# Side-chain changes in a minibinder against an archaeal DUF2073 protein

The target was a DUF2073 domain-containing protein from Archaea, and the sequence used may represent just one domain of it.

Target sequence: MVDRLGTQADVLMTESVLGRILETIDSMLIEVPLAGVLLSGDRLVDDHGEYSIINGMTEVEGIGLCVGSSEGGTEPTDADLALFKKKVGKGILMKVDVYAHQFSVFKVNEEVEDATILFVE

The starting binder was a helical minibinder of 91 residues: SRRILEEIQREIGNPIAQALLELLKDFDTPAEMFEFMRIIIENTPHMPLEHMDAFEMVMDAIAERFELSEEDREAREEAMEALREARERAQ

The predicted pose of the binder on its target:
Amino acid sequence: MVDRLGTQADVLMTESVLGRILETIDSMLIEVPLAGVLLSGDRLVDDHGEYSIINGMTEVEGIGLCVGSSEGGTEPTDADLALFKKKVGKGILMKVDVYAHQFSVFKVNEEVEDATILFVE
Amino acid sequence: SRRILEEIQREIGNPIAQALLELLKDFDTPAEMFEFMRIIIENTPHMPLEHMDAFEMVMDAIAERFELSEEDREAREEAMEALREARERAQ
């Protein structure tokens, strides 16, 4: 069975948007050991369920949060989750390691679940 | 509490402390702010000394400006202990 990535991924974004997020997180980590930016976009529903399109960063009312640590890593820490709960509550959590150029994506509701991402365009 | 943090932020001349205060604006109580700072310190084993200084400035400023409950004071003591341990590791 062929995987239909564009219709089954939990999160869609462009590489350009990812690049801007990484640059912003990297800059913030100069001054703080934990950086977070709110993610702008839309939550949508199709026949396979809910998914999100991330189109940038926002100062208010994001659908998610991207965090990065001066220690690196792509697994959420208690600090990451505390910040996520206060800024977003429920939605998309992205954790970037700006040093390794790696990231992970999660859906956060009552619990943290691994999520899939598709880079479009 | 957001207003008090904004007052501290205008007064404090340290840009690292200002950035930390911006992170704290979404928290509702001093206990939550101290707990968040403690967790960051505990998850940052290689924290630079200038960042440790900024954390101390912010914790002191919060303690000066807020009326701290017993819960707030307990959280502050734990955060200050984490900071002392981080400074010892840095030596």
């Amino acid at each position: 069975m062929v995987d239909r990535l564009g219709t089954q991924a939990d999160v869609l974004m462009t590489e350009s948007v990812l690049g801007r997020i990484l640059e912003t997180i990297d800059s913030m980590l100069i001054e703080v050991p934990l950086a977070g930016v709110l993610l702008s976009g839309d939550r949508l529903v199709d026949d396979h369920g809910e998914y999100s399109i991330i189109n940038g960063m926002t100062e208010v009312e994001g659908i998610g949060l991207c965090v990065g640590s001066s220690e690196g890593g792509t697994e959420p820490t208690d600090a990451d989750l505390a910040l996520f709960k206060k800024k977003v509550g429920k939605g998309i959590l992205m954790k970037v390691d700006v040093y390794a150029h790696q990231f992970s994506v999660f859906k956060v509701n009552e619990e943290v679940e691994d999520a899939t991402i598709l880079f479009v365009e | 509490s957001r207003r008090i943090l904004e007052e501290i932020q205008r007064e404090i001349g340290n840009p690292i402390a200002q950035a930390l205060l911006e992170l704290l604006k979404d928290f509702d109580t001093p206990a939550e702010m101290f707990e968040f700072m403690r967790i960051i310190i505990e998850n940052t084993p290689h924290m630079p000394l200038e960042h440790m200084d900024a954390f101390e400035m912010v914790m002191d400023a919060i303690a000066e400006r807020f009326e701290l409950s017993e819960e707030d004071r307990e959280a502050r003591e734990e955060a200050m202990e984490a900071l002392r341990e981080a400074r010892e590791r840095a030596q």

The site on the target had a hydrophobic middle, where V32, P33 and L34 lay beside a helix carrying A79, A82 and L83. Charged residues bordered it, among them K86 and K87 on that helix, E71 in a loop, and E31 and D78. The binder faced this surface with helices 2, 3 and 4 and the loops between them.

All the structures and binding effects described here were predicted by computation, and none was measured. A script chose each change and applied it to the best design so far, called the baseline.

1. F27I changed a binder residue in the loop after helix 2, where the phenylalanine rested against target K86. For binding to the target, the change was predicted to be very harmful. The variant could not be placed on the target with confidence, so there were no new contacts to inspect. A flat ring may cover the aliphatic part of the lysine in a way that a shorter, β-branched side chain cannot.

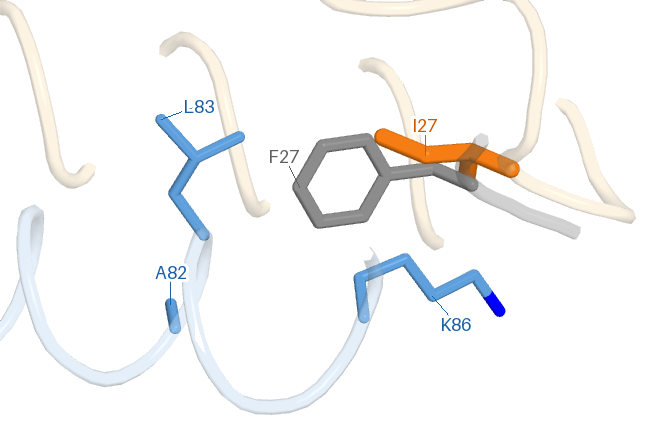
Binder change F27I beside target A82, L83 and K86, with the old side chain gray, the new one orange and target residues blue, as in all close-ups. Each close-up shows one of several predicted models, with close polar atoms joined by dashes; the text counts only contacts that most of the models share.

2. H46G removed a side chain from the binder loop after helix 3. The histidine had packed against target E71 and hydrogen-bonded to it, with both backbone and side-chain bonding involved. The H46G variant lost a great deal of predicted affinity. No reliable complex emerged, plausibly because glycine both gave up the side-chain contacts and loosened the loop.

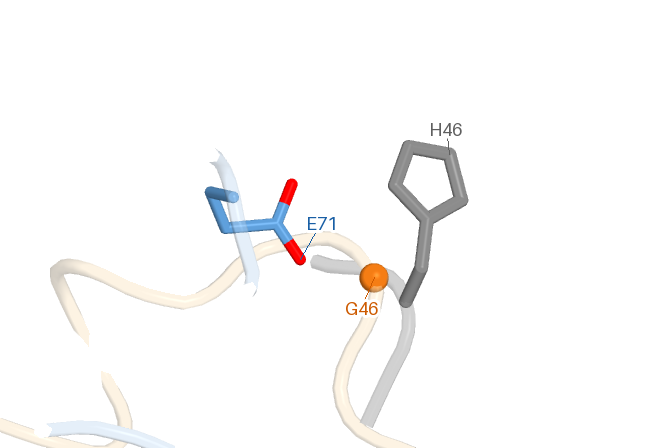
Binder change H46G, shown with target E71.

3. P45G altered the neighboring binder residue, whose ring also lay against target E71. Relative to the baseline, it seemed in the prediction to disfavor complex formation strongly, and the starting design was kept. The bound arrangement was again uncertain. Proline restricts the backbone and glycine frees it, so the loop may need to be held in shape to meet E71.

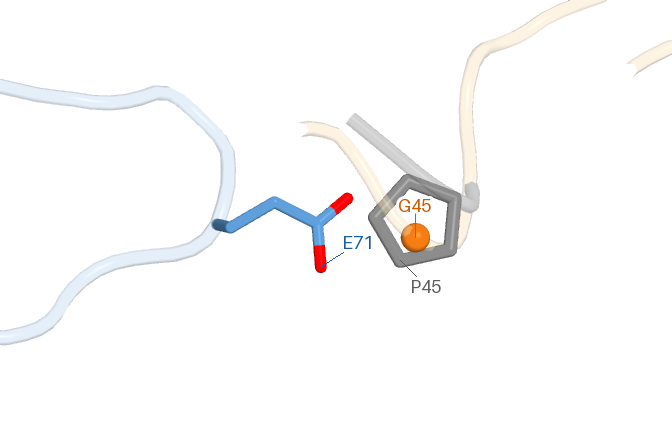
Binder change P45G, shown with target E71.

4. H51N fell in binder helix 4, where the histidine leaned on target E31 and V32. The change was computed to be beneficial for binding, and it became part of the baseline. The asparagine only grazed target E31, V32 and P33, so added contact did not explain the gain. Perhaps a smaller polar group was easier to accommodate at this edge of the site.

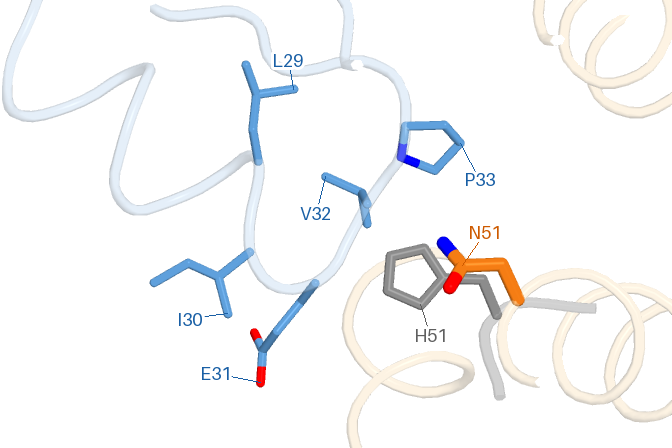
Binder change H51N near target L29, I30, E31, V32 and P33.

5. L49E put a charge on binder helix 4, at a position with no lasting contact with the target. The variant lost much of its modelled affinity and was dropped. The glutamate did not engage the target either, but binder D26 stopped packing against target K87, and binder H46 against target E71. The effect was presumably indirect, through the binder's own packing or through extra negative charge near an acidic target.

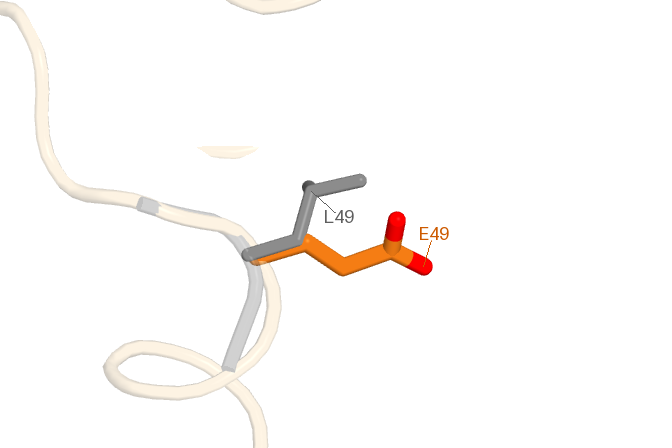
Binder change L49E, with no target residue close enough to be drawn.

6. D26E lengthened an acidic side chain in the binder loop after helix 2, where the aspartate lay against target K87 and formed a salt bridge with it. Compared with the baseline, D26E was predicted to disfavor the complex strongly. No dependable binding geometry was found. Since the charge was unchanged, the reach of aspartate or its backbone preferences probably mattered.

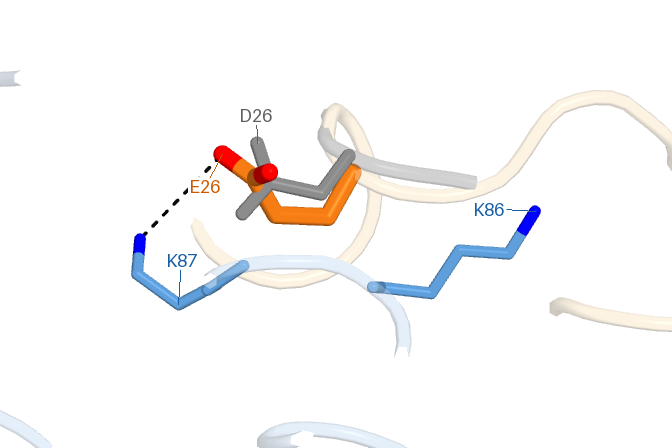
Binder change D26E beside target K86 and K87.

7. D28T, in the same binder loop, replaced an aspartate that was salt-bridged to target K86. For predicted binding the change was essentially inconsequential, and the baseline kept D28. The threonine made only glancing contact with the lysine. This salt bridge appeared dispensable, possibly because binder E32 also paired with K86.

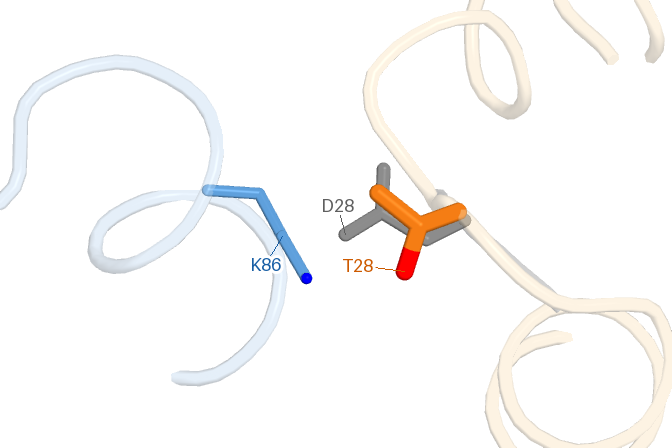
Binder change D28T beside target K86.

8. E32Y exchanged that glutamate on binder helix 3, the other salt-bridge partner of target K86, for an aromatic residue. The E32Y variant suffered a large loss of computed affinity. It had no trustworthy position on the target, which left the cause open, although removing the charge opposite K86 was a reasonable suspect.

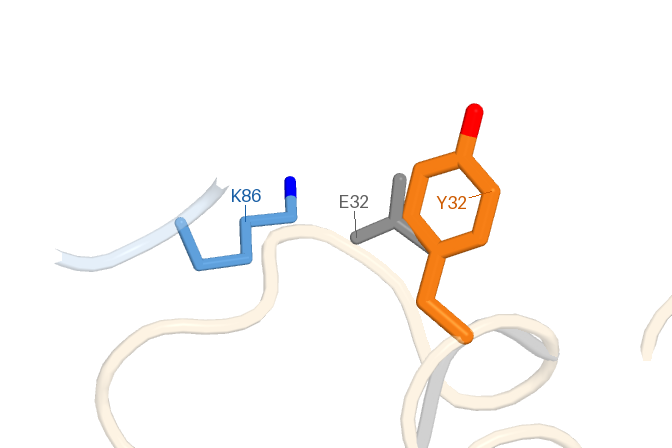
Binder change E32Y, with the variant laid onto the earlier design's pose, beside target K86.

9. F36L changed the residue of binder helix 3 that sat in the middle of the site, against target L34, A79, A82 and L83. Relative to the baseline, the modelled complex was strongly disfavored. Of those partners, leucine kept only A79. Binder F27 picked up target L83, but the packing of binder D26 on target K87 and of binder H46 on target E71 was lost. Leucine was probably too small to span the gap between the target's strand and helix.

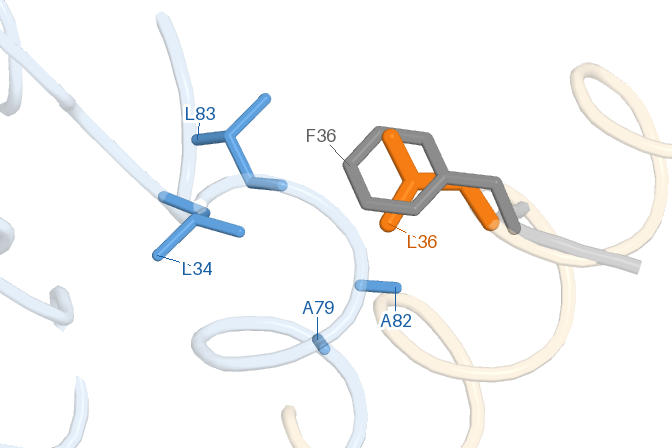
Binder change F36L among target L34, A79, A82 and L83.

10. F36Y added a hydroxyl to the same binder ring, amid target L34, A79, A82 and L83. For binding, this was expected to be very harmful, and the phenylalanine stayed. The prediction did not settle on a credible complex. A likely difficulty was fitting a polar group among nonpolar side chains.

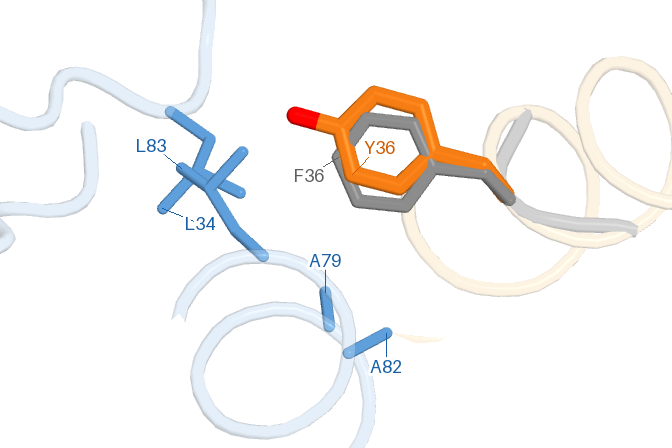
Binder change F36Y, with the variant laid onto the earlier design's pose, among target L34, A79, A82 and L83.

11. P45D replaced the binder loop proline that rested on target E71 with an aspartate. The variant lost predicted affinity by a wide margin. D45 made a backbone hydrogen bond to E71 but also brought its negative charge close to that glutamate. Binder H46 lost a hydrogen bond to E71, and packing was lost between binder T44 and target P33 and between binder D26 and target K87. Repulsion may have contributed, but glycine had fared badly too, which pointed to the missing proline as the common cause.

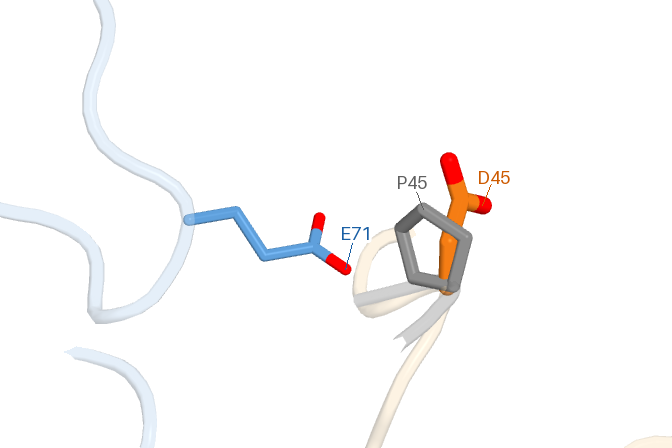
Binder change P45D, shown with target E71.

12. K25L changed a lysine in binder helix 2 that had no persistent contact with the target. Relative to the baseline, it was predicted to favor complex formation, and the baseline became K25L/H51N. The leucine made no steady contact either, but nearby binder F27 now packed against target A82 and L83. Meanwhile binder F36 lost target A82, and binder H46 lost its packing and backbone hydrogen bond with target E71. The gain may have come from a reseating of F27 on the target helix.

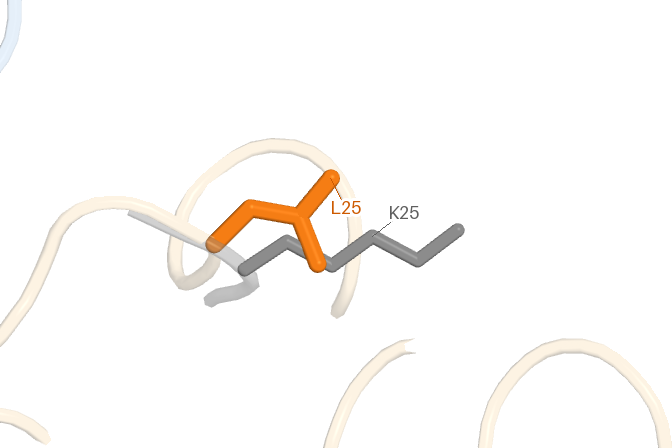
Binder change K25L, with no target residue near enough to appear.

13. E32N put a shorter, neutral amide in place of the binder glutamate that was salt-bridged to target K86. The E32N variant lost much of its computed affinity. The asparagine scarcely reached K86, and binder F27 came away from target A82 and L83, although binder F36 and H46 recovered their earlier contacts. Together with E32Y, this suggested that the position needed its negative charge.

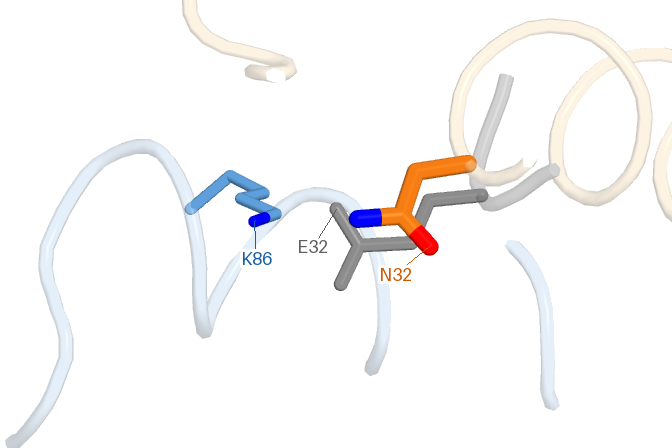
Binder change E32N beside target K86.

14. F36Y was made on the K25L/H51N baseline, in which the binder phenylalanine touched target L34, A79 and L83. In the prediction, it strongly disfavored complex formation. The tyrosine lay against A79, A82 and L83 but not L34, while binder I40 lost target P33 and binder F27 lost target A82 and L83. Accommodating the hydroxyl seemed to draw the ring off the strand and disturb its neighbors.

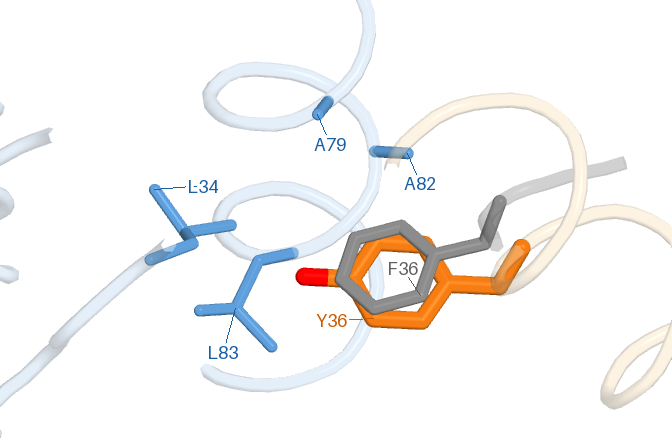
Binder change F36Y among target L34, A79, A82 and L83.

15. T44L changed the binder loop residue just after helix 3, which contacted target P33 and E71. For modelled binding it was very harmful, and the threonine was retained. Leucine kept both partners and binder F36 regained target A82, but binder L23 lost target L83, and binder F27 lost both A82 and L83. The bulkier side chain may have tilted the binder, opening the far side of the interface.

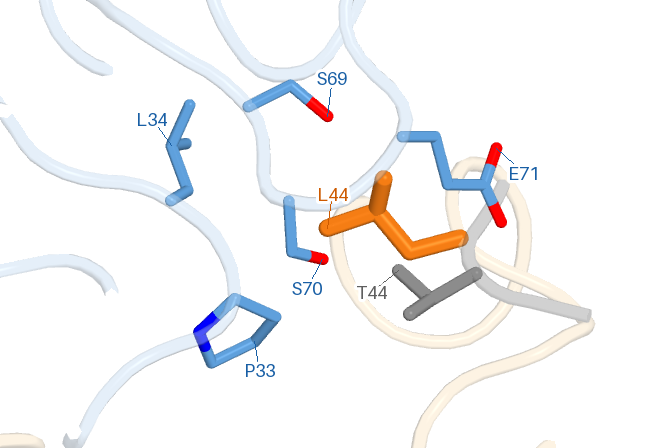
Binder change T44L near target P33, L34, S69, S70 and E71.

16. N43E lay at the end of binder helix 3, where the asparagine only brushed target E71 and T77. The variant gained predicted affinity, making K25L/N43E/H51N the baseline. The glutamate packed against T77, hydrogen-bonded to it, and bonded to the backbone of target D78 and A79. Binder F36 regained target A82 as binder F27 gave it up, and binder H46 recovered its fuller contact with E71. Free backbone NH groups at the start of a helix suit a carboxylate, and this capping probably outweighed the nearby like charge of D78.

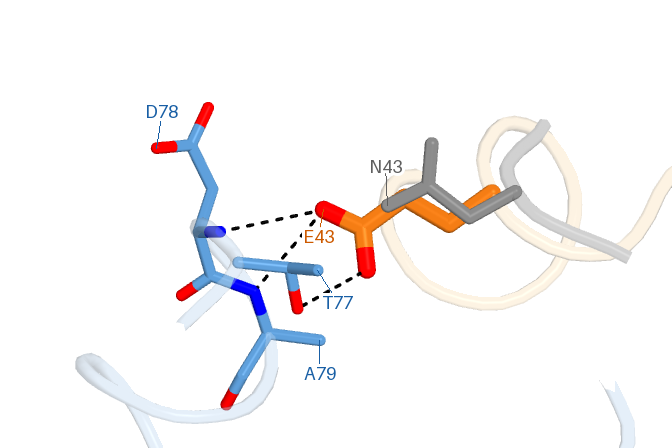
Binder change N43E beside target T77, D78 and A79.

17. M47A trimmed a binder loop methionine that was by then in only faint contact with target P33. Relative to the baseline, it seemed to leave predicted complex formation about the same, and it was not carried forward. The alanine lightly touched target E71. Elsewhere, binder I16 and L20 packed against target E31 and V32 respectively, and binder E22 made a backbone hydrogen bond with target K87. Either the methionine contributed little or these contacts made up for it.

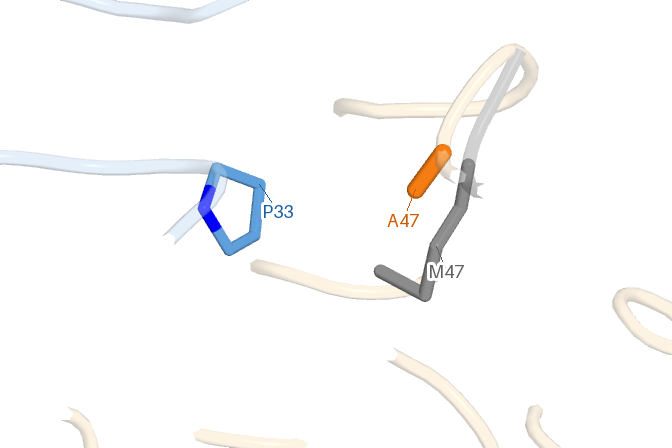
Binder change M47A near target P33.

18. F36Y was made on the K25L/N43E/H51N baseline, where the binder ring contacted target L34, A79, A82 and L83. The change was predicted to be harmful for binding. The tyrosine hydrogen-bonded to the backbone of A79 and kept its packing on the helix, but both it and binder I40 lost L34, and binder H46 no longer packed against target E71. The new bond apparently did not repay the lost packing.

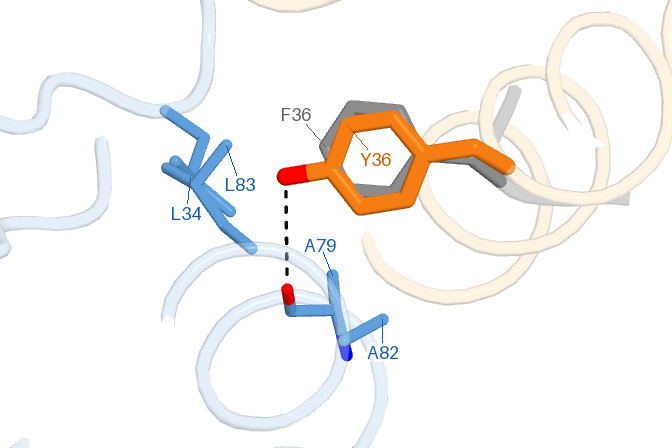
Binder change F36Y, shown with target L34, A79, A82 and L83.

19. E43I placed a branched hydrophobic residue where the binder glutamate had bonded to target T77 and the backbone of D78 and A79, close to the charge of D78. The E43I variant lost a large share of its predicted affinity, and the baseline stood. Isoleucine touched only A79. Binder F36 lost target A82, while target E71 lost its packing with binder T44 and its backbone hydrogen bond with binder H46. The value of E43 therefore seemed to lie in its hydrogen bonds, which a hydrocarbon side chain could not supply.

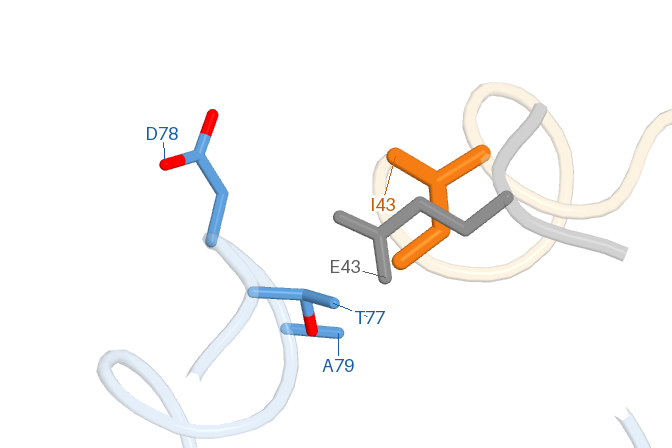
Binder change E43I beside target T77, D78 and A79.

The best design overall was K25L/N43E/H51N. It was predicted to bind far better than the starting design, with a confidently modelled interface in which binder N51 hydrogen-bonded to the backbone of target E31.

Final sequence: SRRILEEIQREIGNPIAQALLELLLDFDTPAEMFEFMRIIIEETPHMPLENMDAFEMVMDAIAERFELSEEDREAREEAMEALREARERAQ

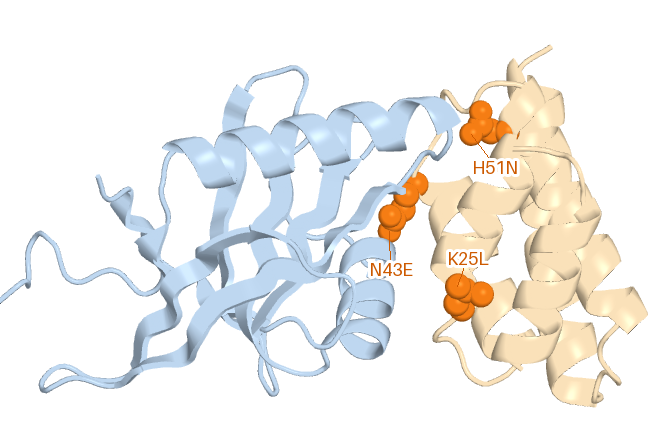
The whole final complex, with the target pale blue, the binder pale orange and the side chains of K25L/N43E/H51N as orange spheres.

Taken together, the predictions favored a binder with a closely fitted hydrophobic center. Binder F36 spanned target L34 and the helix bearing A79, A82 and L83, and F27 covered target L83 and K86. Binder L23, I39, I40 and F55 completed the packing, though they were never varied. Around this center, the predictions favored binder D26 opposite target K87, E32 opposite target K86, and E43 capping the target helix near T77. They also favored keeping the binder's T44, P45 and H46 loop against target E71, a small polar residue such as asparagine at 51, and leucine at 25, just outside the interface.

Binder positions 28 and 47 tolerated threonine and alanine respectively. The changes to avoid, by these predictions, were leucine or tyrosine at 36, isoleucine at 27 or 43, a longer acid at 26, a neutral residue at 32, leucine at 44, glutamate at 49, and loss of the loop's proline or histidine.